The target is an 89-residue STAS domain-containing protein from Propionispora, possibly one domain of a longer chain. The site addressed here spans a helix, nearby strands and the C-terminal tail.

Target sequence: MSIWSKLDFRQVTITVSGEMFAEHVDMLKHNLLDRLQYGYHRVLLDMNSVREFPVSLIAVLAELRQRFAKHGGELVIDYQNGMIREWDS

Starting nanobody, numbered sequentially along the chain: QVQLVESGGGLVQAGGSLRLSCVVSGSISSSNAMGWYRQAPGKQRELVAAILDGSLTAYVDSVKGRFTISKDNAKKTVYLQMNSLKPEDTADYFCNLNSGVSSSSTVWGQGTQVTVSS

Predicted complex (target, then binder):
């Protein structure tokens, strides 16, 4: 698994590729929480090159989106050339 | 307050199919992650399928290719289409709304029983 990042106009783009396993999900979670702690409240997570990931990633991504939103920021997940939207309430 | 109502379970022969429904009522968080869990007698509850926003889906290996999770945002309903059912799929099935980190508001419904006979 490879993780790359780019900083552009107070937005961080994190690109993940390859196959993700449980330990990679934990590493990604901590990486994103560190970004939030250091004031990077707008993050684009590019998952378009991820081939497979464990079911636990879904819960982690949902948790992280809530944490970013609580800080007035946004975690945007880009997968299969579409951005994932909030569910209609 | 949020309520989850599972339905669609029943008795089915091995190789058969069932479609479970989970209707969400009340206010929900900005998180849109939903999951189906199952619990067989004497076993721990396990997550078997999850969906975020209707497009990002994942499954445990034992159900891949047989189960499909989907959702209908207009109806606030999450589905689990279960095909090629096996006796080992026998369990109570629960849906859960992921409310995020540190939340004590994790919500469980009553579940719906699926029994697969050989």
């Amino acid at each position: 698994m490879s993780i790359w990042s780019k900083l552009d106009f107070r937005q961080v783009t994190i690109t993940v590729s390859g196959e993700m396993f449980a330990e990679h999900v934990d590493m990604l979670k901590h990486n994103l929480l560190d970004r939030l702690q250091y004031g990077y409240h707008r993050v684009l997570l590019d998952m378009n090159s991820v081939r497979e990931f464990p079911v636990s990633l879904i819960a982690v991504l949902a948790e992280l989106r809530q944490r970013f939103a609580k800080h007035g920021g946004e975690l945007v997940i880009d997968y299969q050339n579409g951005m994932i939207r909030e569910w209609d309430s | 307050q949020v309520q989850l109502v599972e339905s669609g379970g029943g008795l089915v022969q091995a190789g058969g199919s069932l479609r479970l429904s989970c209707v969400v009522s009340g206010s929900i968080s900005s998180s849109n992650a939903m999951g189906w869990y199952r619990q067989a007698p004497g076993k721990q509850r396990e997550l078997v399928a999850a969906i975020l926003d209707g497009s990002l889906t994942a499954y445990v290996d034992s159900v891949k290719g047989r189960f499909t999770i989907s959702k209908d945002n207009a109806k606030k309903t999450v589905y689990l289409q279960m095909n090629s059912l096996k006796p080992e799929d026998t369990a109570d099935y629960f849906c859960n709304l992921n409310s995020g980190v540190s939340s004590s508001s994790t919500v469980w419904g009553q579940g719906t029983q699926v029994t697969v006979s050989s």

All structures and effects on binding are plausible estimates from computation, not measurements. Each trial mutates the nanobody and is compared with the template, the best design up to that point.

Problem 1. True or false: D53→S + S99→T + V101→Y is predicted to strengthen binding.

Solution. False; predicted binding is essentially unchanged, and the template stays. In CDR2, serine gives up aspartate's salt bridge to target R65 and hydrogen bond to the target R85 backbone, keeping contact with target I84. In CDR3, T99 loses a backbone hydrogen bond to target Q66, while Y101 settles against target E63. Either these changes offset one another or none matters much.

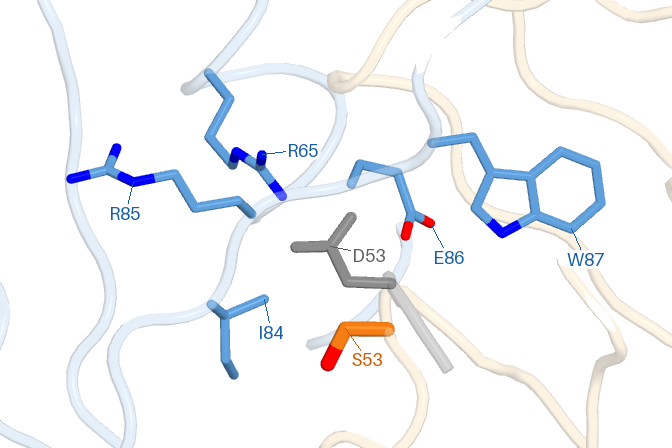
D53→S near target R65, I84 and R85, with the old side chain gray, the new one orange and target residues blue. Only one of the repeated predictions is pictured each time, with dashes for its possible hydrogen bonds; the discussion ignores those that don't recur across predictions.

Problem 2. If we introduce S30→L, should we expect the binder to improve?

Solution. No, expect no meaningful change; the template stays. This CDR1 serine only grazes target Q66 and E86, and leucine finds no lasting partner. A hydrophobic side chain probably offers little without a surface to bury against.

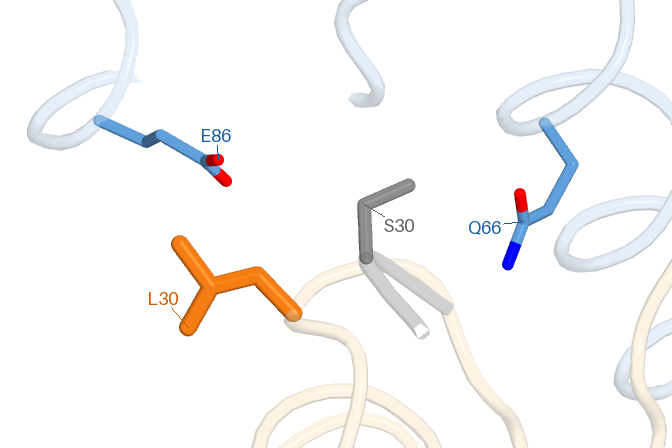
S30→L with target Q66 and E86.

Problem 3. Could you tell me whether S31→I + L56→M is predicted to lose or gain affinity?

Solution. It gains predicted affinity and becomes the template. In CDR2, L56 lies against target F53, I58, Y79 and I84. Methionine keeps F53 and Y79 and reaches target M47 and L61, suggesting that its longer, flexible chain fits deeper into this hydrophobic patch. In CDR1, I31 loses serine's faint contact with target A62 and Q66. Methionine is the likelier contributor, though it is not tested alone.

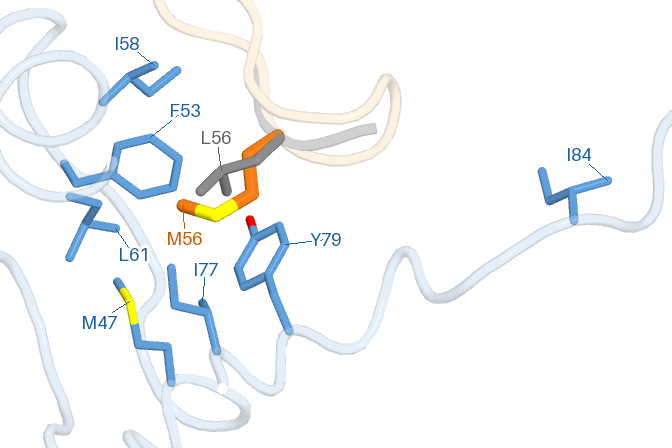
L56→M among target M47, F53, I58, L61, Y79 and I84.

Problem 4. Give a verdict on D53→S + T57→F: tighter, looser or the same predicted binding?

Solution. Tighter, by prediction, and both mutations enter the template. S53 replaces the salt bridge to target R65 with a hydrogen bond. CDR2 position 57 only brushes target F53 and I58, before and after. Binder L52 gains contact with target I58, while binder A58 and V101 lose theirs with target I58 and Q66, respectively. CDR2 may be seated better, but D53→S brought no net gain in trial 1, so the credit stays with the pair.

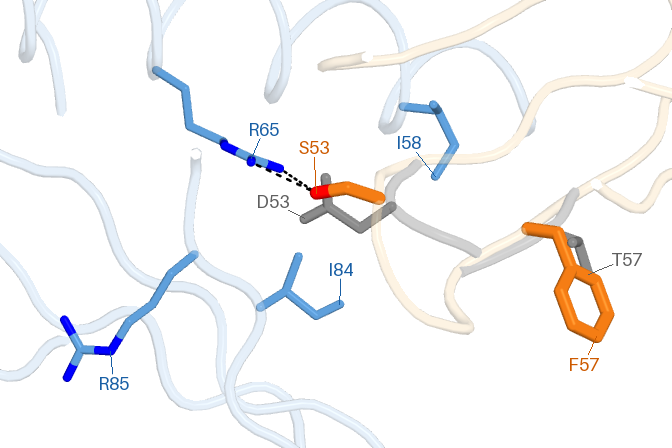
D53→S + T57→F with target I58, R65, I84 and R85.

Problem 5. True or false: S30→R is predicted to strengthen binding.

Solution. False; predicted binding is about the same, and the template is kept. Serine skims target W87. Arginine also comes near the acidic target residues E86 and D88, but forms no salt bridge. Like the leucine in trial 2, it suggests that position 30 is peripheral.

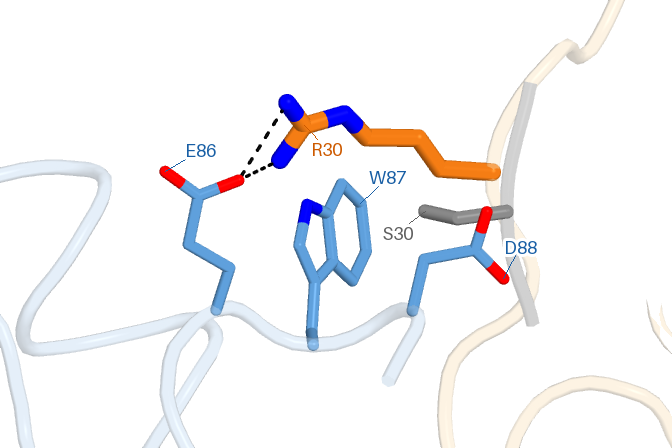
S30→R beside target E86, W87 and D88.

Problem 6. If we introduce L52→G, should we expect an improvement?

Solution. No, expect a large decline; the template stays. This CDR2 leucine nestles among target I58, L61, A62, R65 and I84. Glycine retains only a trace of contact with target I58, and the nanobody docks differently. Leucine appears to be an anchor, although glycine's extra backbone freedom may also unsettle the loop.

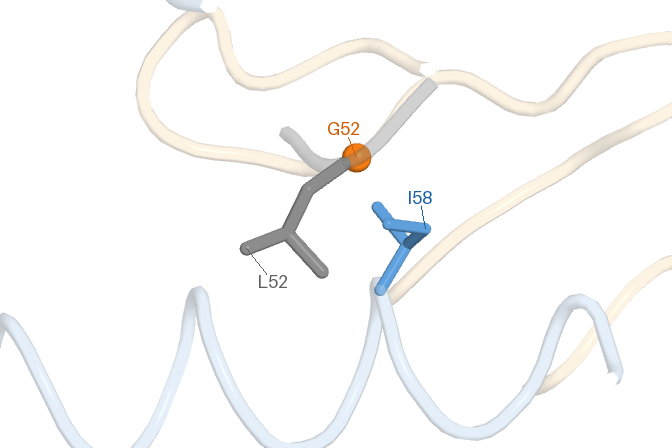
L52→G near target I58, with the template superposed on the variant's pose.

Problem 7. Please tell me whether S29→G + A58→K + V101→L loses or gains predicted affinity.

Solution. It loses predicted affinity and is dropped. Positions 29 and 101 have no stable target contact in either form. In CDR2, K58 keeps alanine's contacts with target F53 and V55, adding a salt bridge to target E52 and a hydrogen bond to the target F53 backbone. Binder N32, however, loses its hydrogen bond to the target A62 backbone. The new bonds may not repay the cost of partly burying a charge, but the contacts alone do not explain the decline.

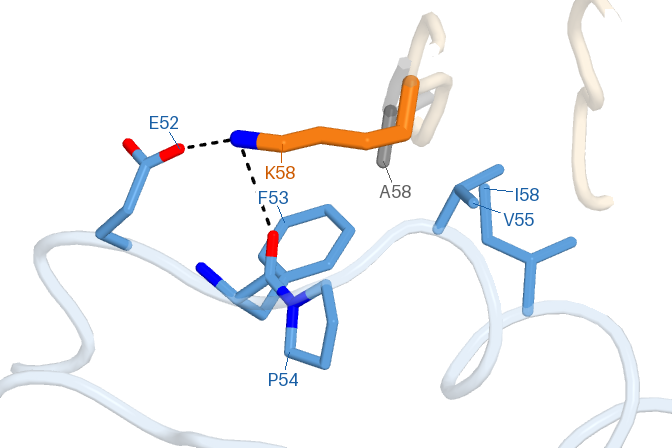
A58→K with target E52, F53, V55 and I58.

Problem 8. What is the verdict on S53→G: tighter, looser or the same in prediction?

Solution. The same predicted binding, so serine stays. Glycine loses the hydrogen bond to target R65 and just brushes target I84. That bond is apparently dispensable, and serine's small size may matter more than its hydroxyl.

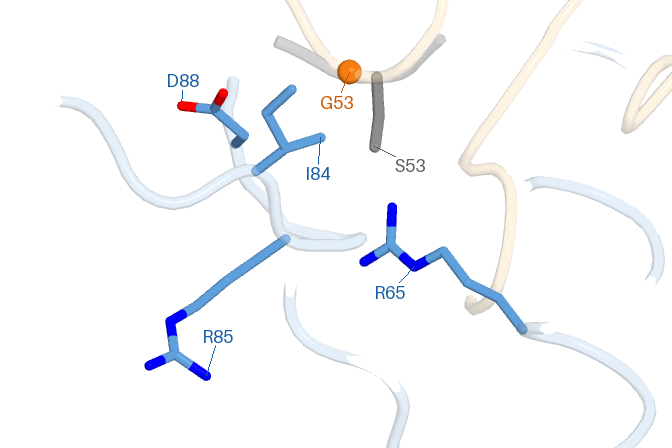
S53→G near target R65, I84 and R85.

Problem 9. True or false: S53→D + S103→T is predicted to strengthen binding.

Solution. False; predicted binding gets weaker, and the template stands. Aspartate restores the salt bridge to target R65, while CDR3 position 103 stays clear of the target. Meanwhile binder N32 loses its hold on target A62, backbone hydrogen bond included, and binder L52 parts from target I84. The salt bridge may come at the expense of neighboring contacts, though T103 cannot be ruled out.

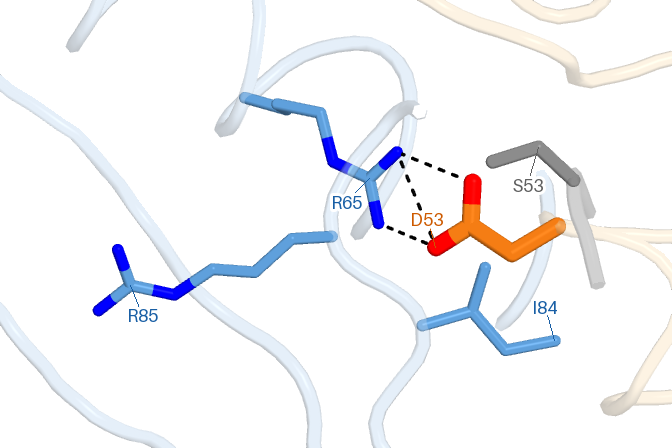
S53→D with target R65, I84 and R85.

Problem 10. If we introduce I31→S + S55→D + M56→L, should we expect a better binder?

Solution. No, expect a large decline; the template is retained. S31 now touches target R65, and CDR2 position 55 trades a faint contact with target Q80 for one with target Y79. Leucine at 56 no longer reaches target M47 and L61. Binder L52 also loses target I58, although binder V78 gains target W87. Shallower filling of the hydrophobic patch would agree with trial 3, but the new negative charge may share the blame.

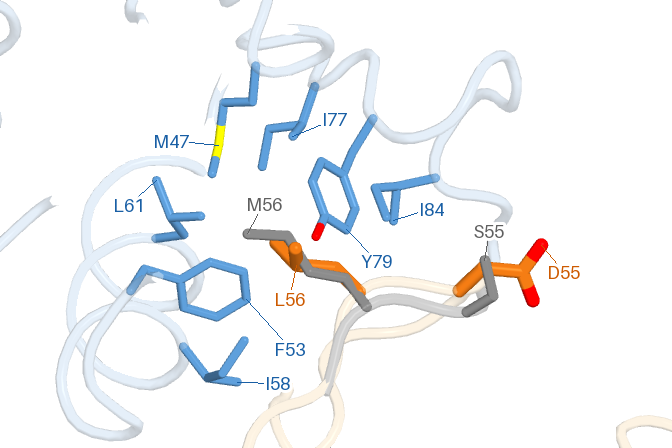
M56→L + S55→D with target M47, F53, I58, L61 and Y79.

Problem 11. I would be grateful to know whether A58→D loses or gains predicted affinity.

Solution. It loses a great deal of predicted affinity and is discarded. Alanine rests against target F53 and V55, whereas the variant has no reliable docking position, so its contacts are unknown. A carboxylate is plausibly costly against these nonpolar residues and near the acidic target E52.

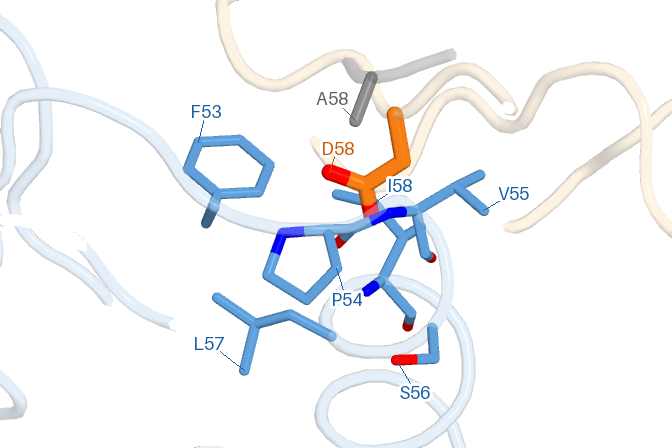
A58→D near target F53, V55 and I58, with the variant superposed on the template's pose.

Problem 12. Give a verdict on S53→Y: is predicted binding tighter, looser or the same?

Solution. Much looser in prediction, leaving the template as it is. Serine hydrogen-bonds to target R65, but with tyrosine the complex cannot be modelled with confidence. Since glycine does without that bond at no evident cost, the likelier trouble is a ring too large for the space.

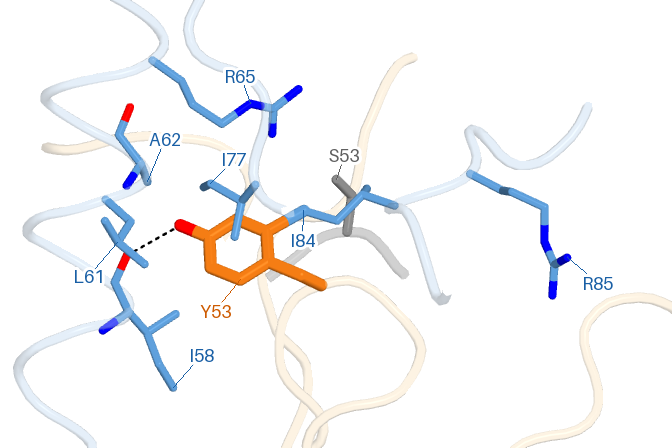
S53→Y among target L61, A62, R65, I77 and I84.

Problem 13. True or false: L52→T + S53→D + Y59→I is predicted to strengthen binding.

Solution. False; predicted binding weakens, and the template stays. The nanobody shifts to another pose, where T52 keeps only target I58 of leucine's partners and D53 has no lasting contact. CDR2 position 59, which grazed target V55, now lies against target M83 and pairs with its backbone. That new contact probably cannot replace the leucine anchor.

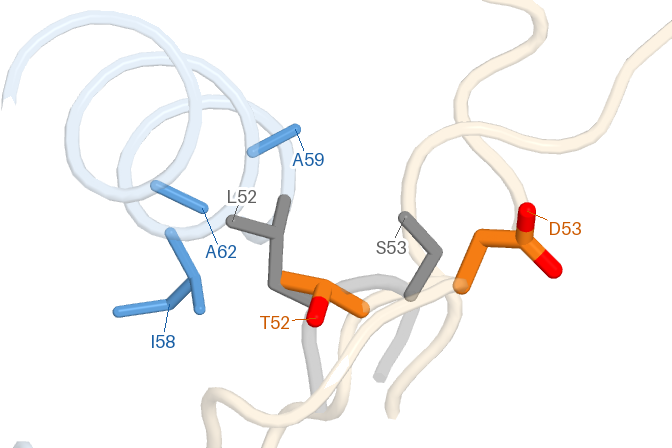
L52→T + S53→D near target I58, A59 and A62, with the template superposed on the variant's pose.

Problem 14. If we introduce F57→T + N98→D, should we expect the binder to improve?

Solution. No, expect a steep decline; neither mutation is kept. In the template, F57 lightly touches target F53 and I58, and N98 in CDR3 lightly touches target Q66. The variant yields no trustworthy pose. Aspartate may be repelled by target E63, or phenylalanine may support the shape of CDR2; this trial cannot separate the two.

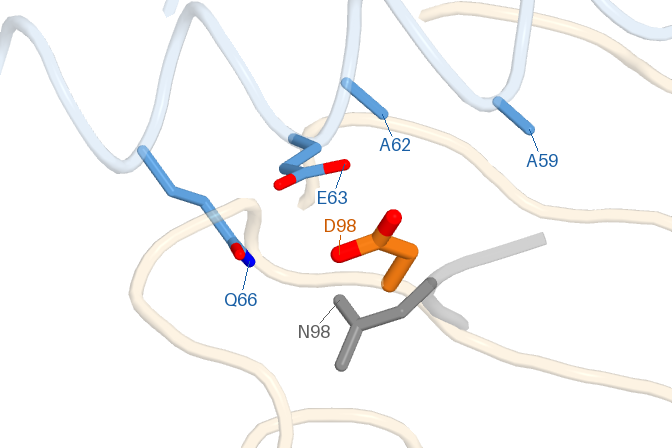
N98→D near target A59, A62, E63 and Q66, with the variant superposed on the template's pose.

Problem 15. Could you say whether N32→Y + L52→F + M56→F loses or gains predicted affinity?

Solution. It loses predicted affinity heavily, so the template holds. N32 in CDR1 hydrogen-bonds to target R65 and the target A62 backbone, while L52 and M56 fill the hydrophobic patch around target I58 and L61. With rings at all three positions, no dependable complex emerges. Crowding is a reasonable guess, but no single ring can be blamed.

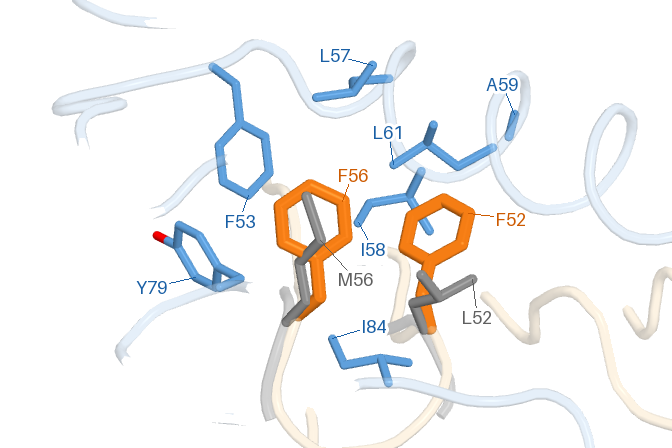
M56→F + L52→F near target F53, I58, L61, Y79 and I84, with the variant superposed on the template's pose.

Problem 16. Give a verdict on L52→R: tighter, looser or the same predicted binding?

Solution. Far looser, as predicted, and leucine stays. Its contacts with target I58, L61, A62, R65 and I84 give way to a complex too uncertain to read. Arginine would bring a positive charge into a largely nonpolar spot beside target R65, so the position seems to need suitable chemistry as well as volume.

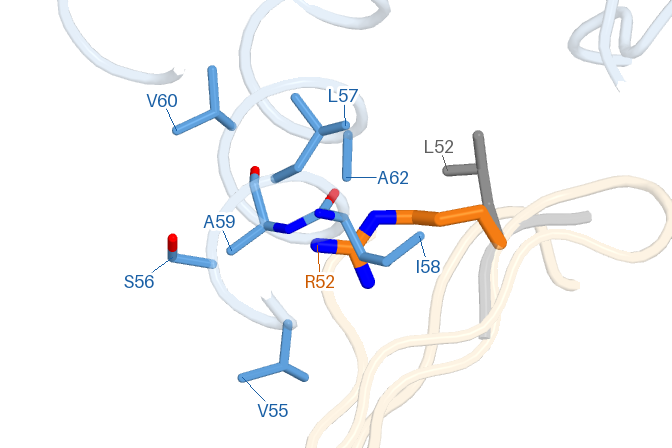
L52→R near target V55, I58, A59 and A62, with the variant superposed on the template's pose.

Problem 17. True or false: N98→V is predicted to strengthen binding.

Solution. True, predicted binding improves, and this is the new template. Asparagine only grazes target Q66, whereas valine sits firmly against target A62 and Q66. CDR1 also gains backbone hydrogen bonds, from binder I28 and S29 to target S89 and from binder I31 to target W87. A compact nonpolar side chain seems to suit this face of the helix, consistent with the poor showing of the aspartate variant in trial 14.

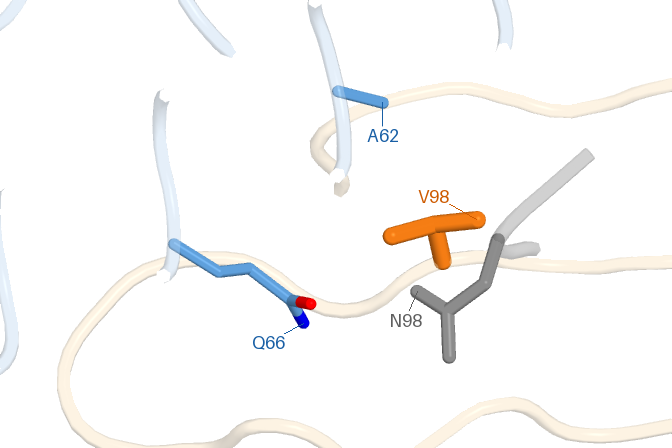
N98→V with target A62 and Q66.

Problem 18. If we introduce G54→K + S55→R + T106→D, should we expect an improvement?

Solution. Yes, improvement is expected, and all three join the template. K54 in CDR2 and D106 in CDR3, like their predecessors, make no lasting target contact. S55 skims target Y79, Q80 and I84, while R55 hydrogen-bonds to the target Q80 backbone and lies against target G82.

The target's tail changes partners: binder I28, S29 and S30 lose hydrogen bonds to target S89 and E86, as framework K71 and N73 gain them to the backbone of target W87 and D88. Binder V98 also reaches target A59. Arginine's reach is the most direct explanation, but its share is not isolated.

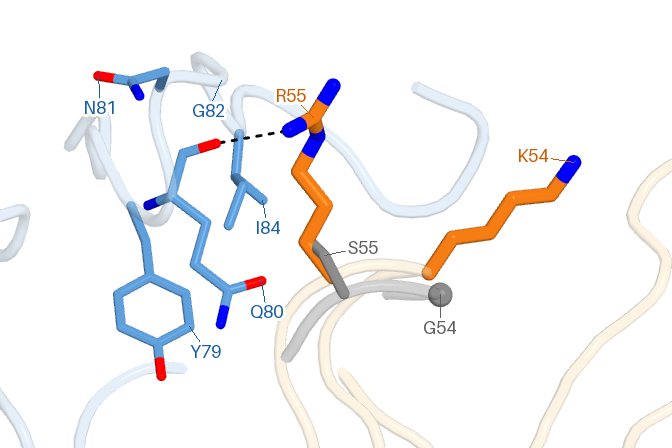
S55→R + G54→K with target Y79, Q80, G82 and I84.

Problem 19. Please tell me whether L52→W + F57→H + A58→V loses or gains predicted affinity.

Solution. It loses much predicted affinity and is set aside. W52 keeps leucine's contacts with target I58, L61 and A62 and adds target R65 and I77. H57 still only brushes target F53, and V58 keeps alanine's partners, target F53 and V55. Binder V98 gains target I58, but binder I51, R55 and N73 lose their links to target W87, G82 and D88, respectively. The added bulk may pry the edge of the interface open.

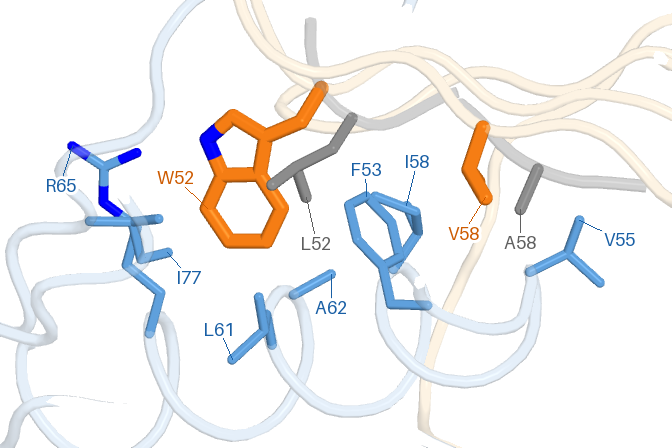
L52→W + A58→V among target F53, V55, I58, L61, A62, R65 and I77.

The best design overall comes from trial 18 and carries S31→I + D53→S + G54→K + S55→R + L56→M + T57→F + N98→V + T106→D. It is predicted to bind far better than the starting nanobody, through a confidently modelled interface.

Final sequence: QVQLVESGGGLVQAGGSLRLSCVVSGSISSINAMGWYRQAPGKQRELVAAILSKRMFAYVDSVKGRFTISKDNAKKTVYLQMNSLKPEDTADYFCNLVSGVSSSSDVWGQGTQVTVSS

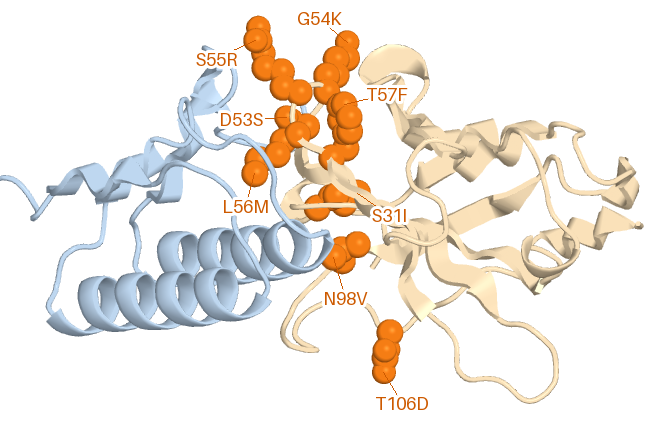
The final complex, with the target pale blue, the binder pale orange and side chains that differ from the start as orange spheres.

For this target, the predictions favor a CDR2 that fits the hydrophobic patch closely: leucine at 52 against target I58, L61 and A62, and flexible methionine at 56 reaching target M47, F53, L61 and Y79. They favor serine or glycine at 53, alanine at 58 against target F53 and V55, and valine at 98 facing the helix. Arginine at 55, bonded to the target Q80 backbone, and phenylalanine at 57 belong to favored combinations, without being tested alone. Binder N32 rests on target A62, while binder I31, M34, I51, K71 and V78 surround target W87.

The predictions argue against shrinking, enlarging or charging position 52, placing a ring at 53 or a charge at 58, and, less certainly, putting aspartate at 53, 55 or 98. Position 30 appears indifferent. On this surface, they reward well-sized nonpolar side chains more than added salt bridges.